Scientist: What surface of the target, CEN-like protein 2 from Pentapetalae, does this nanobody cover?

The target sequence is MFFNREISWNFLFIFFLQIMIDPDVPGPSDPYMREHLHWMVTDIPGTTDSTFGKELTSYEIPKPNIGIHRYVFVLFKQKKKHSITTPSSRDHFNTRSFSMQNDLGVPVAAAYFNARRPTAGRKPTYI

The starting nanobody is QVQLQESGGGLVQAGGSLRLSCTVSGRILPTSTVGWFRQAAGKGREFVAAMGWSGGKTYHTDSVKGRFTISKDSAKNTMYLQMNSLKPEDTAVYYCAHTYMFIRHFAEELFQNWGQGTQVTVSS

Backbone model:
């Protein structure tokens, strides 16, 4: 056999978790509802496999009412596929605690964008 | 940090072709999204095409579908934009861009790393 099944299996098991959070809820000056979970996608393949990851928390369009909010993406490498527990709530989400609960370690990447309340002619940010 | 360098721009007659290259260096992840944006004089920067660094589905804005093709050569860490059937409306500075994030909508604010741009001019 040209390929060892164990080698092929290991190549297919590189997976990532991506989340999007708003740490500035209800507003950046007093963010006492921090963090709000806007999106969670698990099992994102790290190979040329075209399989799309699984959406555990559907994308929620930013609709900040107070000030300019950061919308932070955090990327983690998973230890194995199907290893992520579904969050029970979008509110008071704690990225650090979630990472520890799911054995994710430190983030491998992070990025953010800013958004404010949509107005006439301004479109919401879609992912 | 990811660094990007475009090449391959120039002057071309309408109906002609160009291939742009973007050499990518630094720490890139399999989840990374790479793509091309363009900015015509006096206009905002607009999405042209994107793909995941690991391969898979490619995305093209409607005005370039069937004419432009994004691709990559992983051995050379190089992304390409093959531009065929060029029109004067394609005249712009073309930028390659990178984000670590898996995304499906390609707004410029979602990309953190940018090349310096290469001019493409399509004469009639």
């Amino acid at each position: 056999m040209f390929f060892n099944r164990e080698i092929s299996w290991n190549f297919l098991f590189i997976f990532f978790l991506q989340i999007m959070i708003d740490p500035d809820v209800p507003g950046p000056s007093d963010p006492y509802m921090r963090e709000h979970l806007h999106w969670m996608v698990t099992d994102i393949p790290g190979t040329t496999d075209s399989t799309f990851g699984k959406e555990l928390t559907s994308y929620e369009i930013p609709k900040p009412n107070i000030g300019i909010h950061r919308y932070v993406f955090v990327l983690f490498k998973q230890k194995k596929k199907h290893s992520i527990t579904t969050p029970s709530s979008r509110d008071h989400f704690n990225t650090r605690s979630f990472s520890m609960q799911n054995d994710l370690g430190v983030p491998v990447a992070a990025a953010y964008f800013n958004a404010r309340r949509p107005t006439a002619g301004r479109k919401p940010t879609y992912i | 940090q990811v660094q990007l360098q475009e090449s391959g721009g120039g002057l071309v007659q309408a109906g002609g072709s160009l291939r742009l290259s973007c050499t990518v260096s630094g720490r890139i992840l399999p989840t990374s999204t790479v793509g091309w944006f363009r900015q015509a004089a006096g206009k905002g920067r607009e999405f042209v095409a994107a793909m995941g660094w690991s391969g898979g589905k490619t995305y093209h804005t409607d005005s370039v579908k069937g004419r432009f093709t994004i691709s990559k050569d992983s051995a050379k860490n190089t992304m390409y934009l093959q531009m065929n059937s060029l029109k004067p409306e394609d005249t712009a500075v073309y930028y390659c861009a990178h984000t670590y994030m898996f995304i499906r909508h390609f707004a410029e604010e979602l990309f953190q790393n940018w090349g310096q741009g290469t001019q493409v001019t399509v004469s009639s």

Colleague: A largely hydrophobic face of strands and neighboring loops. The binder's CDR1 lies by target Phe16 and Leu75, while its CDR3 reaches across Gln18, Phe73 and Phe113. Numbering is sequential along each chain, without an antibody scheme. All structures here are computer models, and the effects on binding are predictions drawn from them.

Scientist: What happens with leucine in place of Phe102, in CDR3?

Colleague: The modelled interaction gets stronger, making this the working design. Leucine keeps the backbone hydrogen bond to target Gln18 and trades packing against Phe52 for Gln18 and Trp39. A smaller, branched side chain may fit better here. Binder Arg104 and Ala107 also gain contact with target Tyr59 and Phe113, respectively.

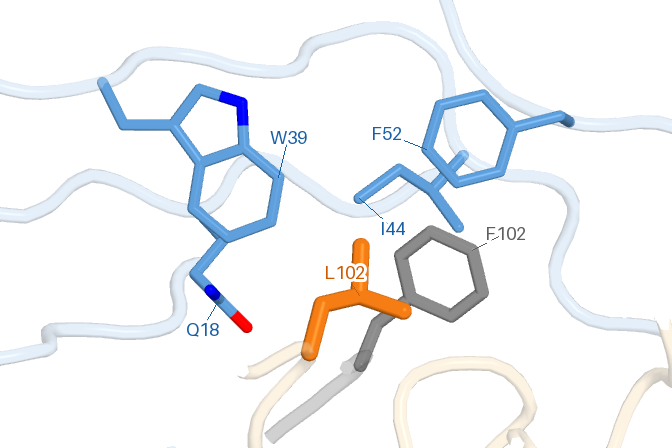
Leucine in place of Phe102 near Gln18, Trp39 and Phe52, with the old side chain gray, the new one orange and target residues blue. These views use one predicted model apiece and draw its polar contacts as dashes; the description keeps to bonds found in a majority of the models.

Scientist: And valine in place of its neighbor, Ile103?

Colleague: Predicted binding is about the same, so isoleucine stays. It packs against target Phe73, whereas the shorter valine only grazes Phe73 and Trp39. That packing seems to contribute little.

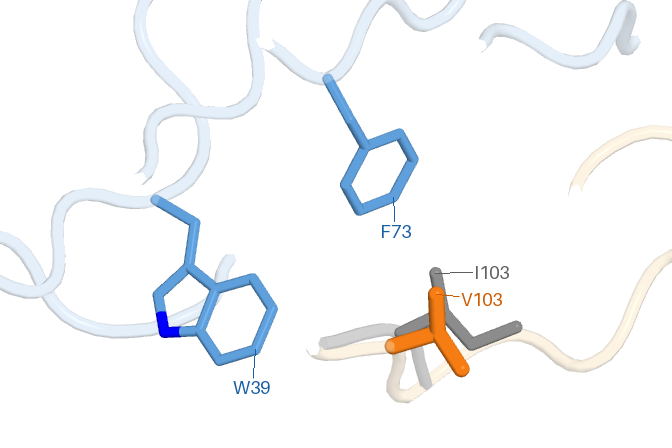
Valine in place of Ile103, with target Trp39 and Phe73.

Scientist: What about valine in place of Ser54 in CDR2, with arginines in place of Tyr100 and Leu102?

Colleague: That is expected to be a much weaker binder, and is dropped. Val54 gains packing on target Thr48, and Arg102 keeps the Gln18 bond, but Arg100 barely reaches Ala109, where tyrosine rests. Positive charges on this greasy surface are plausibly costly, though the trial cannot single out one substitution.

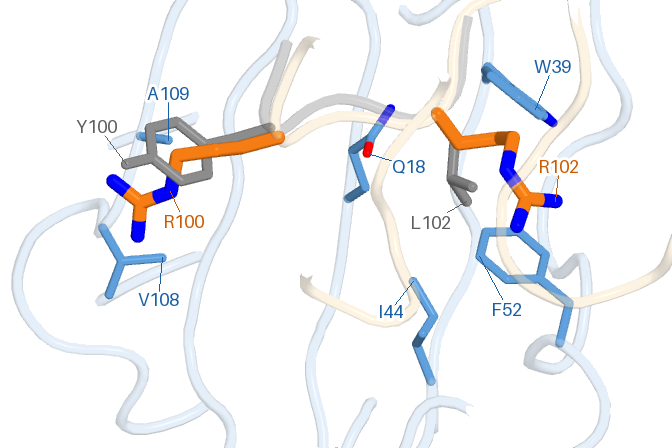
Arginines in place of Leu102 and Tyr100, with target Gln18, Trp39, Phe52 and Ala109.

Scientist: How does methionine in place of Arg104 fare?

Colleague: It is predicted to diminish binding sharply, so arginine stays. Both side chains lie against target Trp39 and Tyr59, so packing does not explain the loss. Arginine's positive charge may matter, with aromatic rings and the target's acidic Glu55 nearby.

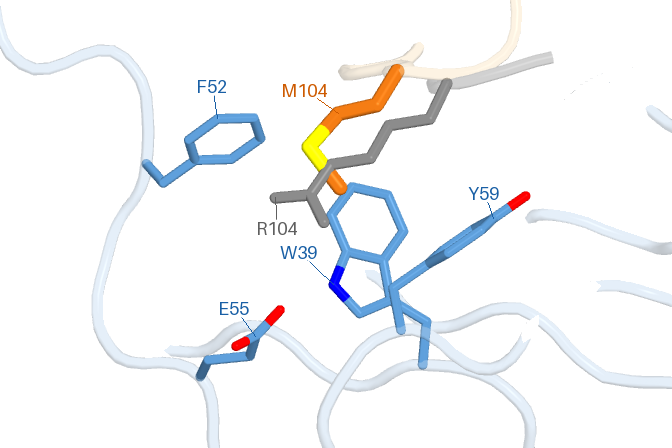
Methionine in place of Arg104, with target Trp39, Glu55 and Tyr59.

Scientist: And phenylalanine in place of Tyr100?

Colleague: The modelled interaction gets weaker, and tyrosine is kept. Without the hydroxyl, the ring goes from packing on target Ala109 to merely brushing it and Leu75, despite new contacts elsewhere with target Ile127. Perhaps the hydroxyl helps position the ring.

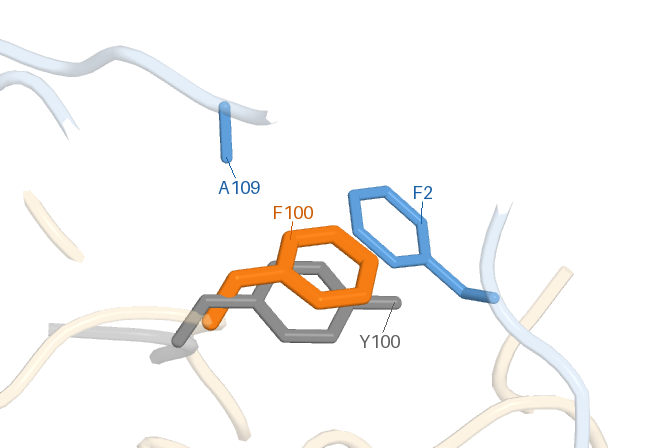
Phenylalanine in place of Tyr100, with target Phe2 and Ala109.

Scientist: Over in CDR1, what does tyrosine in place of Leu29 do?

Colleague: It leaves predicted binding essentially unchanged and is not adopted. Leucine packs on target Phe16, and the larger ring adds Leu75 and Val108. Covering more surface does not automatically help.

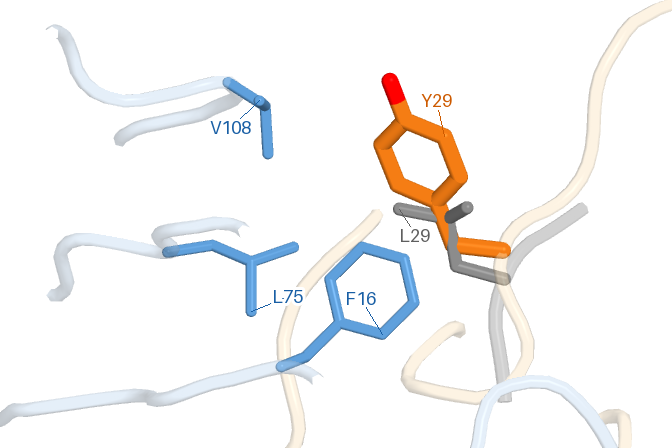
Tyrosine in place of Leu29, with target Phe16, Leu75 and Val108.

Scientist: Suppose CDR3 takes proline in place of Met101, valine in place of Ile103 and proline in place of Arg104?

Colleague: The modelled interaction gets far weaker, so the working design stands. Met101 spans target Gln18, Phe73, Leu75 and Ala109 through Ala111; proline retains only Phe73 and Ala111. Val103 leaves Phe73, Pro104 reaches it, and the binder shifts. Prolines restrict the backbone and may distort the loop, but their effect is entangled with losing the methionine and arginine.

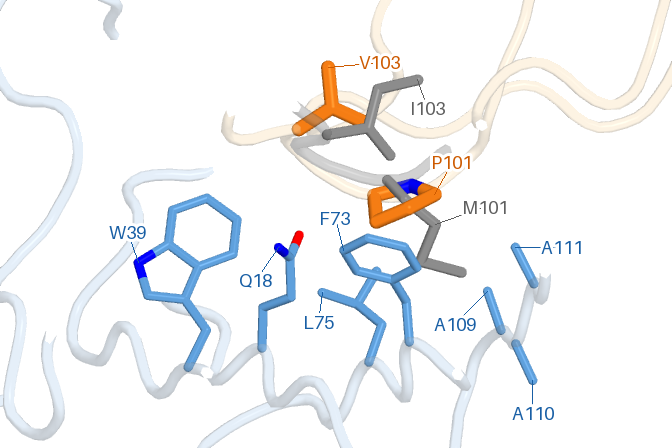
Proline in place of Met101 and valine in place of Ile103, with target Gln18, Trp39, Phe73 and Leu75.

Scientist: What about tryptophan in place of Glu109, further along CDR3?

Colleague: A much weaker binder is expected, and it is set aside. Glutamate hardly touches target Tyr112, while tryptophan packs on Ile61 and Lys123 and makes a backbone hydrogen bond to Tyr126. But the binder shifts: its Met101 loses target Ala109, and its His105 and Ala107 lose Phe113. The bulky ring may gain its contacts at the expense of the overall fit.

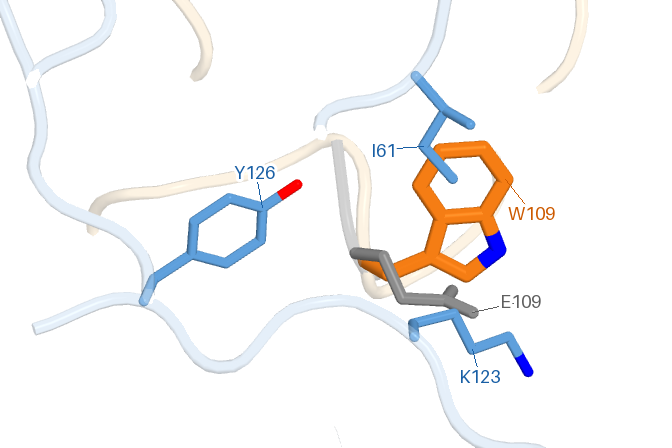
Tryptophan in place of Glu109, with the old binder overlaid on the new pose beside target Ile61, Lys123 and Tyr126.

Scientist: And alanine in place of Ser54, with prolines in place of Arg104 and Leu110?

Colleague: Together they are predicted to diminish binding greatly, and none is kept. Ala54 packs on target Thr48 and Pro104 still meets Trp39 and Tyr59. Pro110 holds Phe73 and Phe113 but loses leucine's contacts with Ala111 and Tyr112, and the binder shifts. Loop strain or the missing arginine could be responsible.

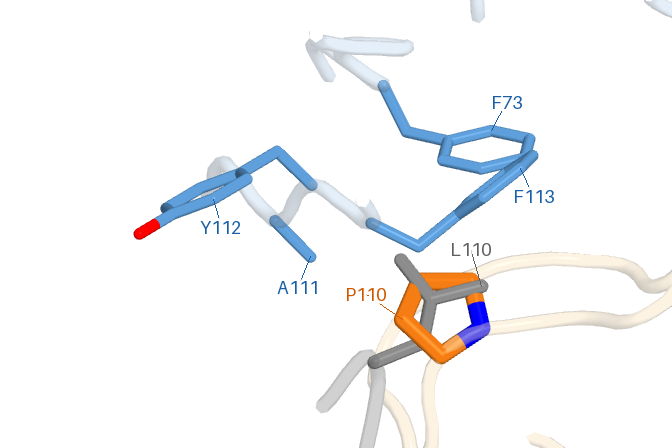
Proline in place of Leu110, with target Phe73, Ala111, Tyr112 and Phe113.

Scientist: How about aspartate in place of Ser54, lysine in place of Leu102 and tyrosine in place of Arg104?

Colleague: The modelled interaction weakens greatly, leaving the working design as it is. Asp54, like serine, only skims the target. Lys102 keeps the Gln18 bond but swaps packing on Gln18 and Trp39 for Phe52, while Tyr104 keeps arginine's packing partners. Both a charge at 102 and the loss of one at 104 are suspects.

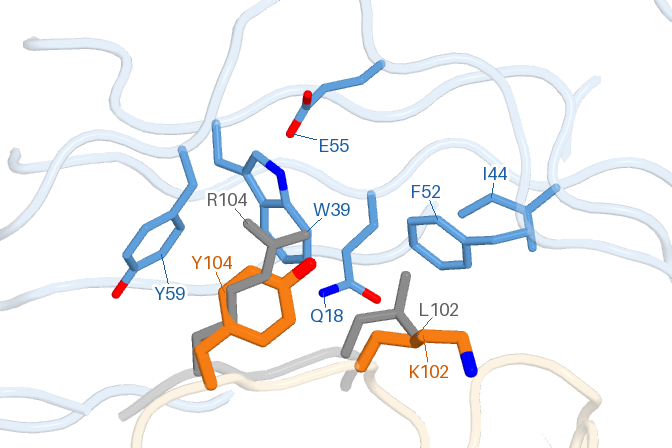
Lysine in place of Leu102 and tyrosine in place of Arg104, with target Gln18, Trp39, Phe52 and Tyr59.

Scientist: What comes of leucine in place of Ser54, aspartate in place of Ile103 and glycine in place of Leu110?

Colleague: Predicted binding hardly changes, and they are not carried forward. Leu54 and Gly110 make no lasting contact, and Asp103 only grazes target Thr51, so both 103 and 110 lose their packing on Phe73. The nanobody sits in a different pose, however, so this says little about what the original arrangement tolerates.

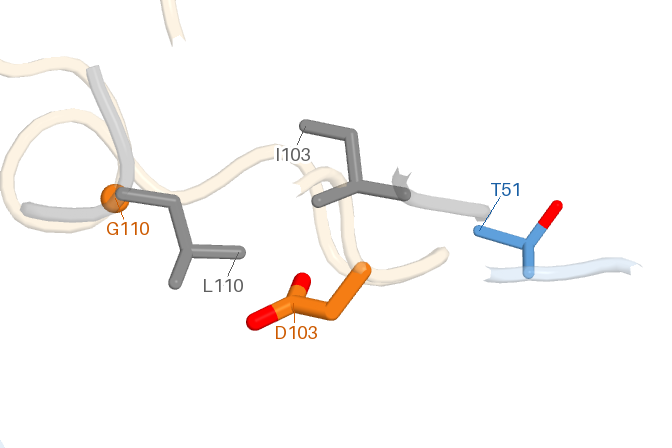
Glycine in place of Leu110 and aspartate in place of Ile103, with the old binder overlaid on the new pose beside target Thr51.

Scientist: And phenylalanine in place of Met101, isoleucine in place of Leu102 and alanine in place of Phe106?

Colleague: This set is predicted to boost binding and becomes the working design. Phe101 keeps methionine's partners and adds target Val74. Ile102 retains the Gln18 bond and Trp39 packing while reaching Val41, Ile44 and Phe52. Ala106 forms a backbone hydrogen bond with target Thr125, where phenylalanine has no stable contact. The binder shifts, and its Ile103, His105 and Ala107 lose some packing. Fuller coverage of the hydrophobic strands may outweigh that, but the credit belongs to the set.

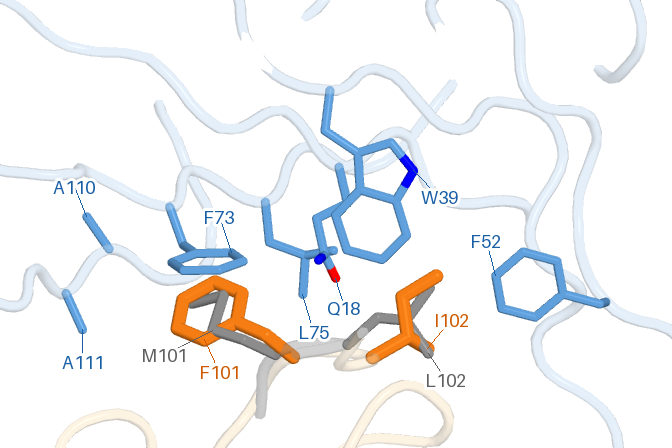
Phenylalanine in place of Met101 and isoleucine in place of Leu102, with target Gln18, Trp39, Phe73 and Leu75.

Scientist: Back in CDR1, what about glutamate in place of Leu29?

Colleague: It is expected to be a weaker binder, so leucine remains. In this design leucine only brushes the target, whereas glutamate presses on Phe16 and Val108, and binder Ile102 loses target Val41. Since tyrosine is tolerated here, the likely problem is a charge against nonpolar residues.

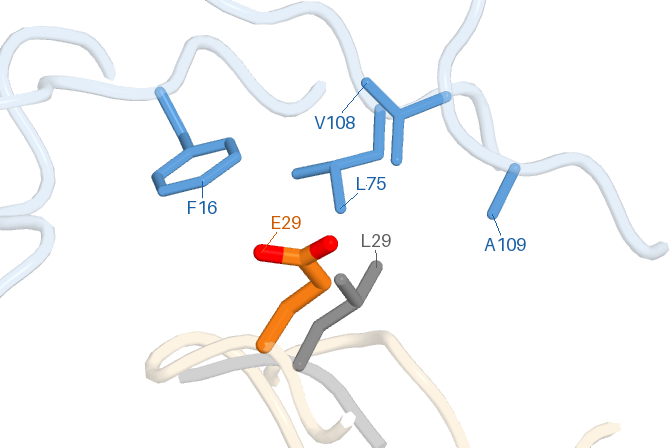
Glutamate in place of Leu29, with target Phe16, Leu75 and Val108.

Scientist: What does tyrosine in place of Glu109 do?

Colleague: The modelled interaction gets stronger, and tyrosine joins the working design. Glutamate now packs on target Phe113; tyrosine keeps that contact and both packs against and hydrogen bonds to Tyr126. A ring with a polar tip seems to suit these aromatic neighbors. The earlier tryptophan may have been too large, though it sat in a different CDR3 sequence.

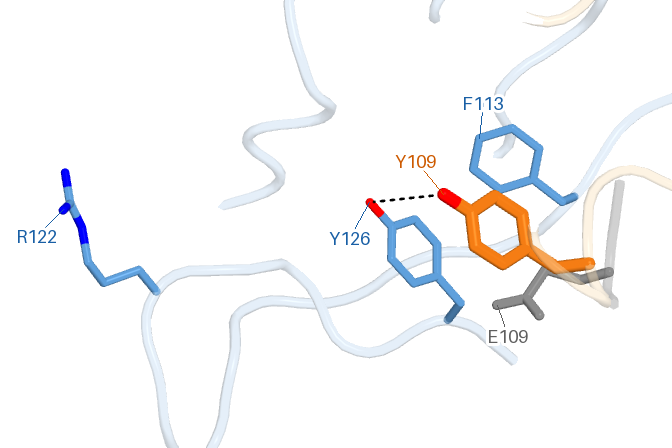
Tyrosine in place of Glu109, with target Phe113, Arg122 and Tyr126.

Scientist: And serine in place of Gly56, in CDR2?

Colleague: There is no real change in predicted binding, so glycine stays. Its backbone hydrogen bond with target Asp49 gives way to glancing contact with Asp49 and Ser50, suggesting that the bond is dispensable.

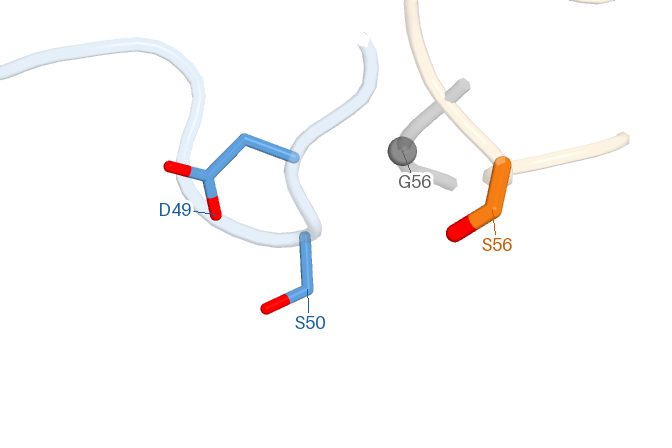
Serine in place of Gly56, with target Asp49 and Ser50.

Scientist: How does glutamate in place of Ile103 turn out?

Colleague: It is predicted to diminish binding substantially and is dropped. Isoleucine now just grazes target Trp39, and glutamate makes no consistent contact. Next door, binder Arg104 loses target Tyr59, which binder His105 picks up. The acid may disturb the arginine's placement; aspartate is tolerated here only with other substitutions and a different pose.

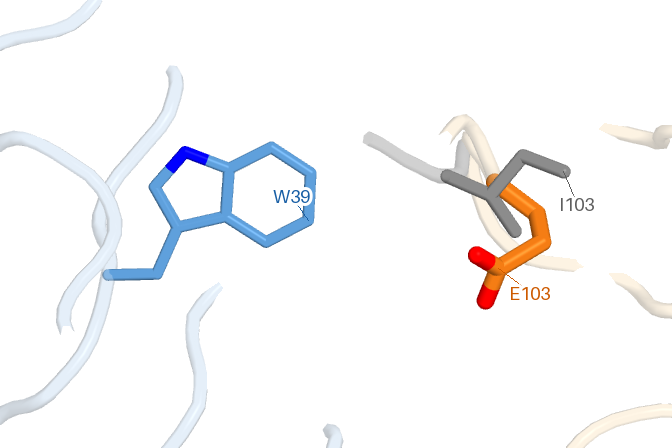
Glutamate in place of Ile103, with target Trp39.

Scientist: What about valine in place of Phe101, tryptophan in place of Tyr109 and phenylalanine in place of Leu110?

Colleague: The modelled interaction gets much weaker, and none is adopted. Val101 reaches only target Gln18 and Phe73, Trp109 loses both the packing and the bond with Tyr126, and Phe110 keeps leucine's partners, Phe73 and Phe113. Binder Ile102 also loses Trp39. The losses at 101 and 109 are plausible causes, but cannot be separated.

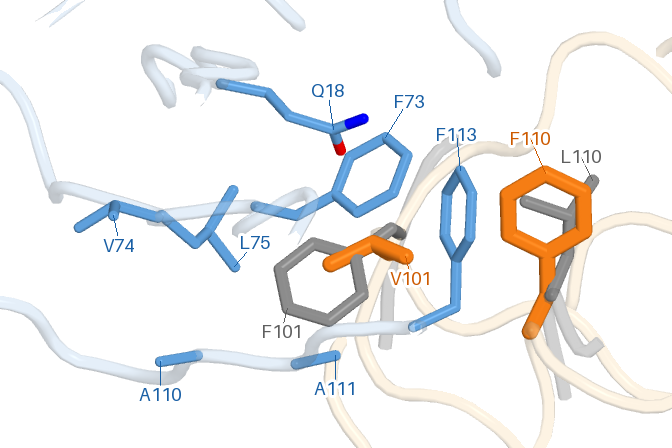
Valine in place of Phe101 and phenylalanine in place of Leu110, with target Gln18, Phe73, Leu75 and Phe113.

Scientist: Which design is best overall?

Colleague: The one carrying Phe101, Ile102, Ala106 and Tyr109. It is expected to be a far stronger binder than the starting nanobody, and its interface is modelled with confidence.

Its sequence is QVQLQESGGGLVQAGGSLRLSCTVSGRILPTSTVGWFRQAAGKGREFVAAMGWSGGKTYHTDSVKGRFTISKDSAKNTMYLQMNSLKPEDTAVYYCAHTYFIIRHAAEYLFQNWGQGTQVTVSS

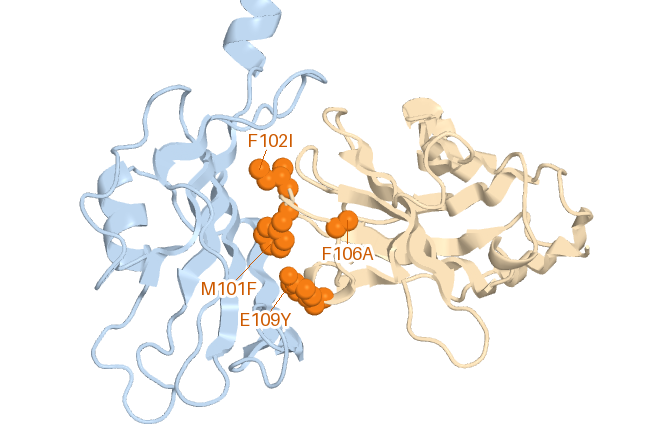
The final complex, with the target pale blue, the binder pale orange and side chains that differ from the start as orange spheres.

Scientist: So what does this target want from a binder?

Colleague: The predictions favor a CDR3 that covers the hydrophobic strands. Position 101 suits a large nonpolar side chain over target Phe73, Leu75 and Ala109 through Ala111. Position 102 suits a branched aliphatic one beside Trp39, with its backbone bonded to Gln18. They favor arginine at 104, which in the final model also forms a salt bridge with target Glu55, and tyrosines at 100 and 109, against target Ala109 and Tyr126 respectively. Binder Leu110 covers Phe73 and Phe113, while CDR1's Pro30 and Thr31 rest on Phe16.

They disfavor replacing Arg104, glutamate at 29 or 103, and tryptophan at 109. Prolines in CDR3 and positive charges at 100 or 102 also look unpromising, though that evidence comes only from combined substitutions.